Tuning a minibinder against Streptomyces pyridoxamine 5'-phosphate oxidase

The starting design was a 71-residue minibinder that the modelling could not place reliably on its target, pyridoxamine 5'-phosphate oxidase from Streptomyces. All structures and changes in binding described here came from computation, not from experiment.

Target sequence: MTAGRLAEMSGAEALWLLEGSARGRLVLLRRGEPVVRPAAHLDARHLVVRAPVQAASVPPAVTYQVDDLPGSAVPGWSITVMGPATEIAEPHEAAHCRRTLDGWVHGPHDTLLRITP

Starting binder sequence: MAKIYINIDPNIFLPVPMDEDDKEPVAITKEEFKKLAKKADKVYELEDGATLYVFTYKGKKYSALNKEKLN

Computed backbone of the complex, before any changes:
């Protein structure tokens, strides 16, 4: 079976894997230059990403990468999510998301994005 | 609509496109990745020990992660 190669899988299955980790990387191209920022995400019901970026600098679509690589002797997995992102700016929702991810601090900017399935 | 890709083969890398018009990652072998990494446009060392490479492949910009312990 080719399950260990490039494959599209259901959003629910991928979100289950993401639920086992909380850290990833936001990757985007801004004015021809790669921008990589460490980021954190919420559980499977909401693909919500918290990253140290200015909201105005985020393009309409982004890439979010997560891997769970347990060590040298055990194969892990990596997941790439590519799609449209919108800012979560409603104050109550934003405060809730930040409280849930309150151990995350990586710079002066703090933006919440929802990557829409 | 978001697209989700998974890789569980440590000898395969999934560079993702960085151009707004590209939509599909490409699967490349570890050997091909090593050649591309030597000519990378940018290399970033990340906090978790992974290295992110930005390179040109077939005329387009891609990024790929490499953790030495993937294999």

Each variant was made from, and compared with, the working design, meaning the best one up to that point. Every substitution was in the binder.

K3->D/D19->E gave a predicted loss. It reversed a charge on the first strand and lengthened an acidic loop residue. The binder's position remained uncertain, so no contacts could account for the result.

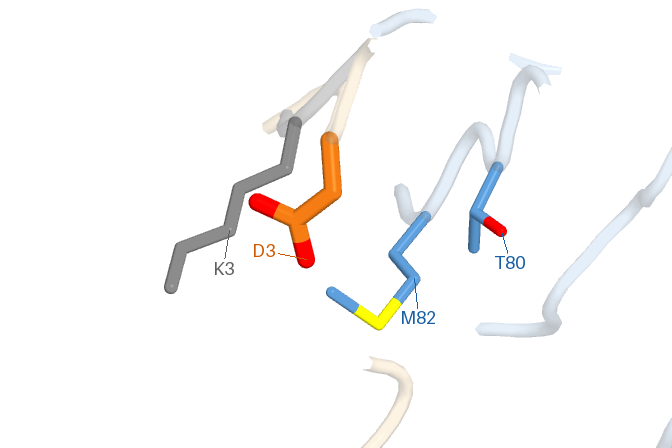
K3->D near target T80 and M82, with the old binder laid onto the new pose, the old side chain gray, the new one orange and target residues blue. These views use one predicted model apiece and draw its polar contacts as dashes; a bond that most other predictions lack is treated as absent in the text.

P10->I/D48->W scored below the working design. Both substitutions put hydrophobic side chains in loops, one replacing a rigid proline and the other a negative charge. With still no dependable placement, the cause was unclear.

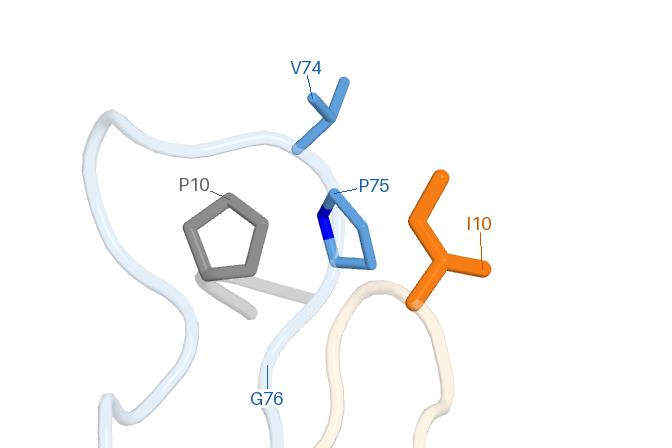
P10->I near target V74, P75 and G76, with the old binder laid onto the new pose.

S63->W brought a large predicted gain and became the working design. The binder now settled into a defined position, with the tryptophan on its fourth strand resting against target V27 and T63. Serine offers little nonpolar surface, whereas a broad indole ring can cover the methyl groups of both these strand residues, which probably anchored the complex.

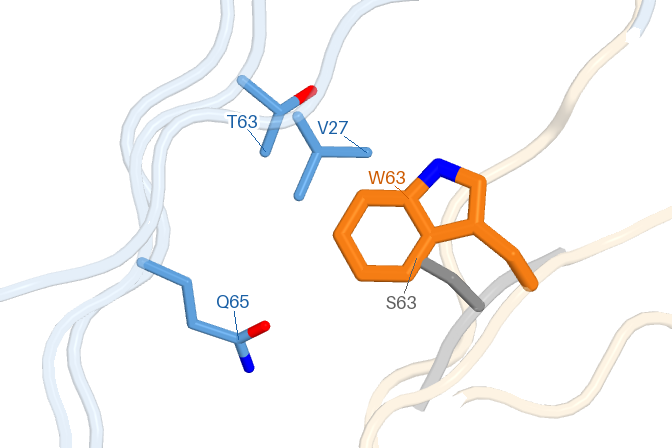
S63->W with target V27, T63 and Q65.

With Y5->S, predicted binding was reduced. On the binder's first strand, tyrosine had made a backbone hydrogen bond with target T80 and leaned on target M82. Serine kept the bond but lost the side-chain contact, while binder A2 picked up target P117. The ring was probably useful, either for covering the target or for supporting its own strand, since aromatic residues suit sheets better than serine does.

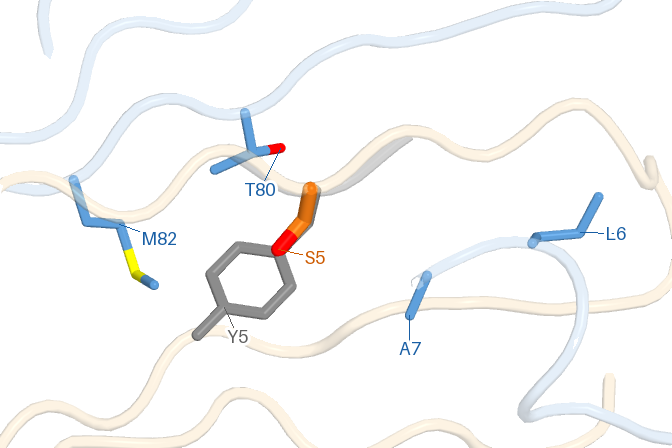
Y5->S with target L6, A7, T80 and M82.

I8->V/D9->E left predicted binding essentially unchanged, and the working design stayed. In this binder loop, I8 had only grazed target G76 and W77, and D9 had hydrogen-bonded to target T2. Valine instead met target G4, and glutamate lay against target A3 and G4. Binder K67 also gained a salt bridge with target D68, but the exchanges brought no net benefit.

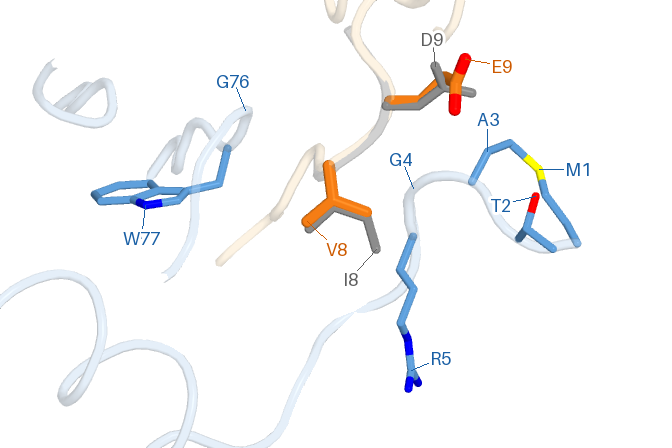
I8->V/D9->E with target M1 through R5, G76 and W77.

L52->H produced a large predicted loss. Leucine on the binder's third strand had sat against target P34, and with histidine there the binder could no longer be placed with confidence. Proline presents a nonpolar ring, so a polar imidazole was probably a poor partner, though it may also have disturbed the binder's own fold.

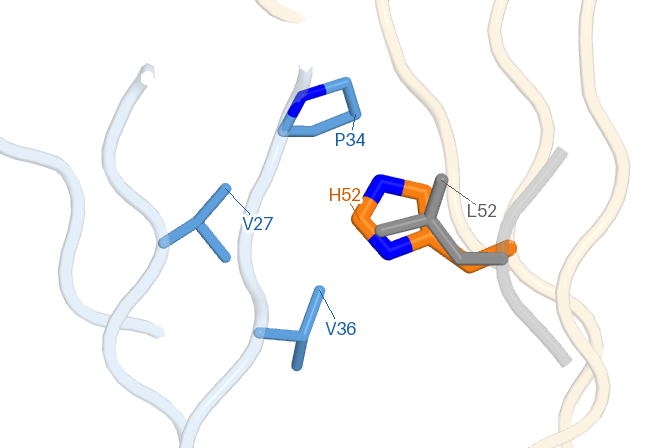
L52->H with target V27, P34 and V36.

A2->L/L46->I was expected to be a weaker binder. Near the binder's N-terminus, leucine reached target V81, I115 and P117, but alanine's backbone hydrogen bond with target T116 disappeared. On the second strand, isoleucine touched target V36 as leucine had. Binder I8 gained target W77, and binder M1 lost target P117. The added nonpolar contact evidently did not carry the pair, and neither substitution could be blamed individually.

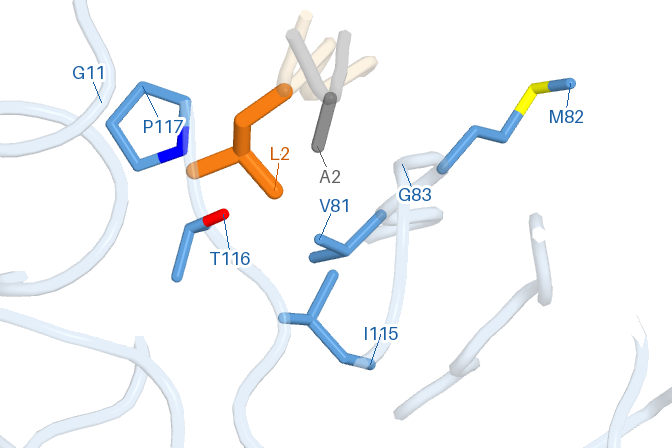
A2->L with target V81, I115, T116, P117 and nearby residues.

Predicted binding improved with A2->R, which was carried forward. Arginine kept the backbone bond with target T116, lay along target V81, I115, T116 and P117, and hydrogen-bonded to the backbone of target A44, R45 and I115. Elsewhere, binder K67 formed a salt bridge with target D68, and binder M1 left target P117. Arginine likely suited the site because its stem covers nonpolar surface while its tip donates hydrogen bonds to backbone carbonyls, which leucine's side chain cannot do.

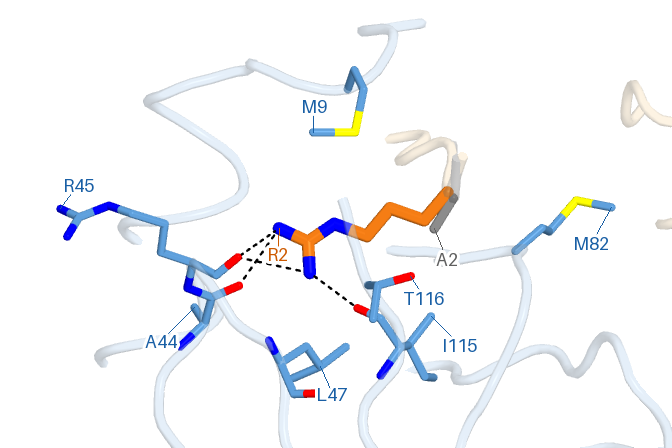
A2->R with target A44, R45, I115, T116 and nearby residues.

K3->R/K42->D scored below this working design. Binder K3 had formed a salt bridge with target E8, and arginine gave that up, lying against target M82 and P117 while keeping the backbone bond to M82. On the second strand, K42 had paired with target E33, whereas aspartate found no lasting partner. Binder Y44 also lost its hydrogen bond to E33, and binder R2 lost those to target A44 and T116. Putting an acid near E33 was a plausible cause, though it was not tested alone.

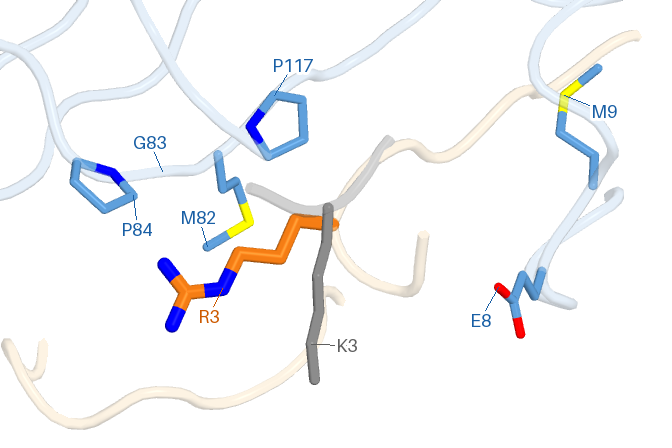
K3->R with target E8, M82, P117 and nearby residues.

For Y5->F/K67->R, the prediction was about level with the working design, which was retained. Phenylalanine preserved the contacts with target T80 and M82 and exchanged target L6 for A7, suggesting that the tyrosine hydroxyl was dispensable. In the binder's last loop, arginine stayed against target D67 and reached L69, but lost lysine's salt bridge with D68 and approached the like-charged target R25. Binder R2 also lost its backbone bond with target T116.

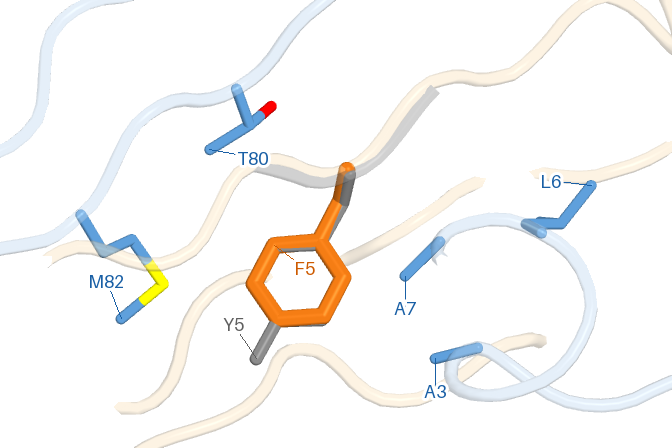
Y5->F with target A3, L6, A7, T80 and M82.

L65->W led to a predicted loss. Leucine on the fourth strand had rested on target R25 and Q65. Tryptophan kept both, reached target D67 and added a hydrogen bond to Q65, so the contacts alone did not explain the outcome. The bulky ring may have fitted awkwardly among these polar residues.

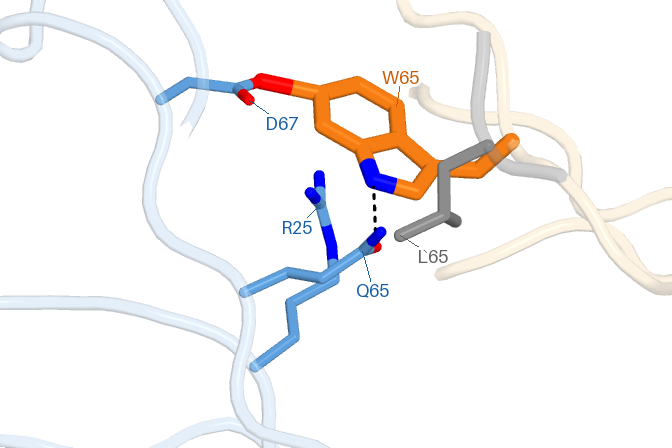
L65->W with target R25, Q65 and D67.

I8->V/K67->R made no appreciable difference to predicted binding and was not adopted. Valine, like isoleucine, merely brushed target G76 and W77, and it lost a faint contact with target R5. Arginine moved the salt bridge from target D68 to D67 and touched target L69, while binder R2 again lost its backbone bond with target T116. The neighbouring acids seemed able to accommodate either basic side chain.

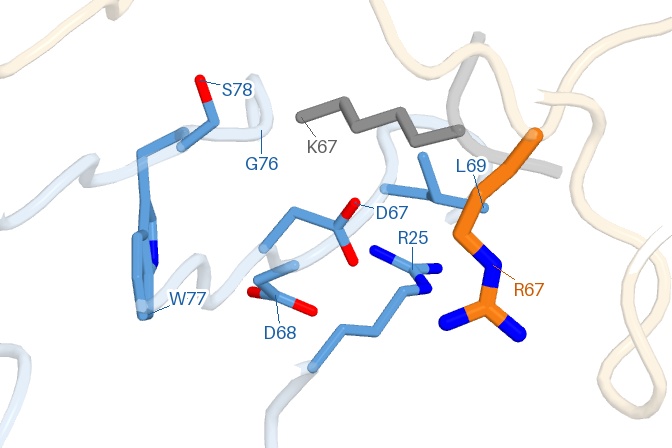
K67->R with target R25, D67, D68, L69 and nearby residues.

Predicted binding was likewise unchanged by K23->E, which was not kept. Lysine and glutamate in this binder loop each made only marginal contact with target M82, so the charge was probably too peripheral to matter.

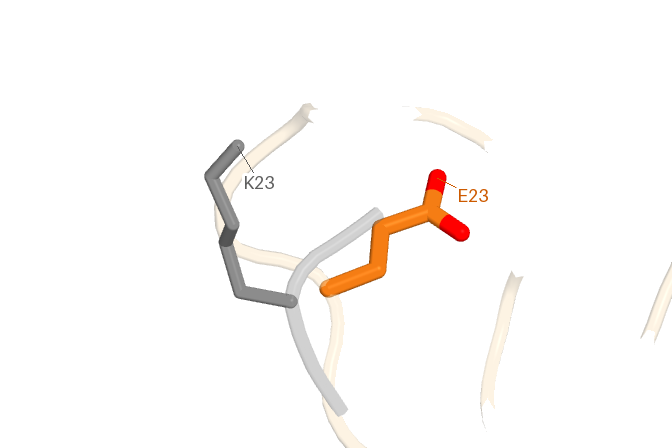
K23->E, with no target residue close enough to be drawn.

Y5->F/I6->L scored above the working design and replaced it. Phenylalanine held the backbone bond with target T80 but lacked tyrosine's contacts with target L6 and M82, so the ring's value apparently did not depend on touching M82. Next along the first strand, leucine retained isoleucine's contacts with target L17 and I79 and exchanged target R5 for E13. Branching farther from the backbone may have fitted it better between the target's helix and strand. Y5->F had appeared earlier in a neutral pair, which hinted at leucine as the source, but no variant isolated it.

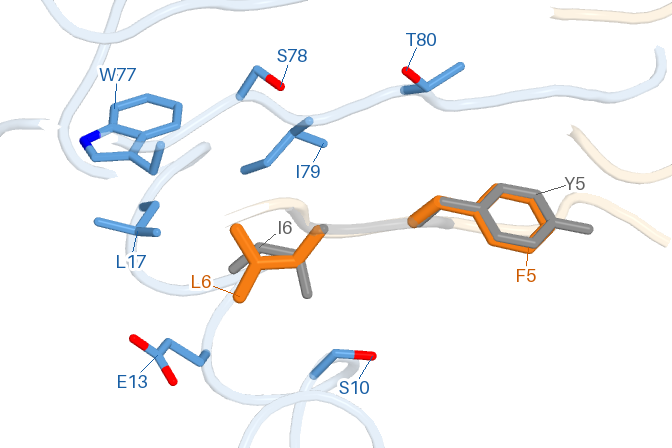
Y5->F/I6->L with target E13, L17, I79, T80 and nearby residues.

I8->Q/K67->N came out about even in predicted binding, leaving the working design in place. Glutamine replaced isoleucine's glancing contacts with a hydrogen bond to target E13. Lysine had touched target D67 and bonded to the backbone of D68, whereas asparagine hydrogen-bonded to target R25 and D67 and touched L69. Binder M1 regained target P117. Exposed hydrogen bonds compete with water, which may explain why the new ones added nothing overall.

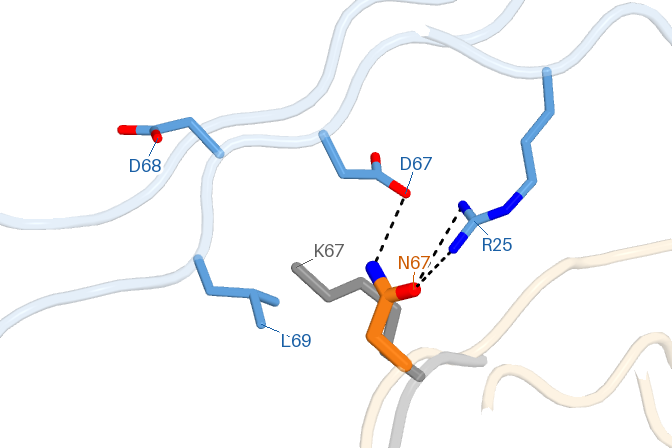
K67->N with target R25, D67, D68 and L69.

I8->P/E24->D gave neither a predicted gain nor a loss and was set aside. Proline still skimmed target G76 and W77 but no longer A3 and L6, and the shorter acid at loop position 24 lost a faint contact with target M82. Binder F5 gained M82 and binder P10 gained target G76. Both edited positions appeared to lie at the fringe of the interface.

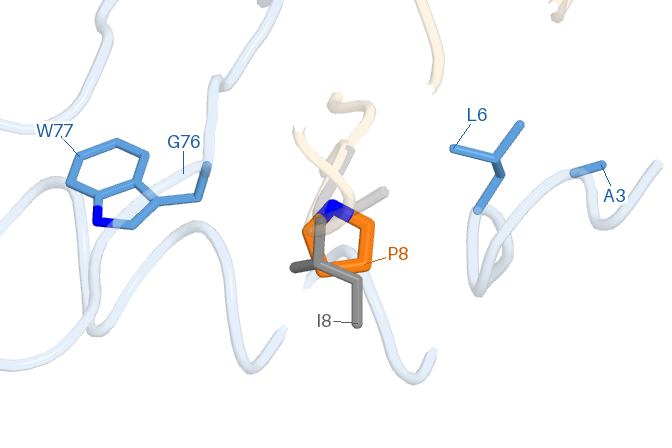
I8->P with target A3, L6, G76 and W77.

The best design overall carried A2->R/Y5->F/I6->L/S63->W. It had a confidently modelled interface and was expected to be a far stronger binder than the start.

Final binder sequence: MRKIFLNIDPNIFLPVPMDEDDKEPVAITKEEFKKLAKKADKVYELEDGATLYVFTYKGKKYWALNKEKLN

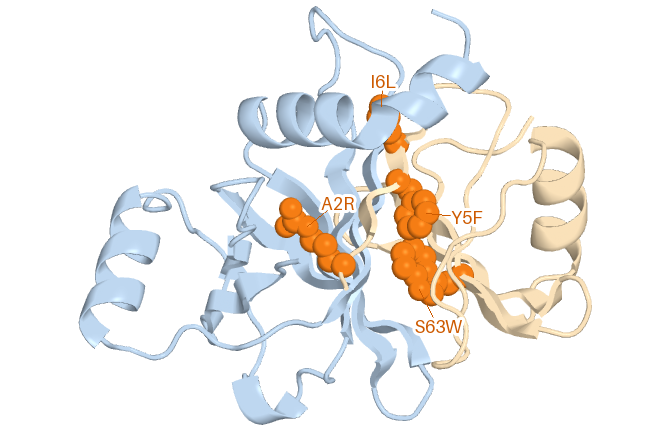
The whole final complex, with the target pale blue, the binder pale orange and side chains that differ from the start as orange spheres.

For this target, the predictions favor a binder strand that pairs through the backbone of K3, F5 and N7 with target M82, T80 and S78. They favor an aromatic residue at binder position 5, leucine at 6 against target L17 and I79 (tested only alongside F5), and arginine at 2 to reach the backbone of target A44, R45 and I115.

The largest predicted effects came from nonpolar contacts on the target's sheet, where binder W63 covered target V27 and T63, and binder L52 met target P34. Around them, binder L46 sat on target V36 and binder L65 on target R25 and Q65. Complementary charges completed the modelled interface, with binder K42 paired to target E33 and binder D48 to target R25, although both positions were altered only in double substitutions.

The predictions argue against histidine at binder position 52, serine at 5 or 63, tryptophan at 65 and, less certainly, an acid at 42. Binder positions 8, 9, 23, 24 and 67 tolerated the changes tried but offered no predicted gain.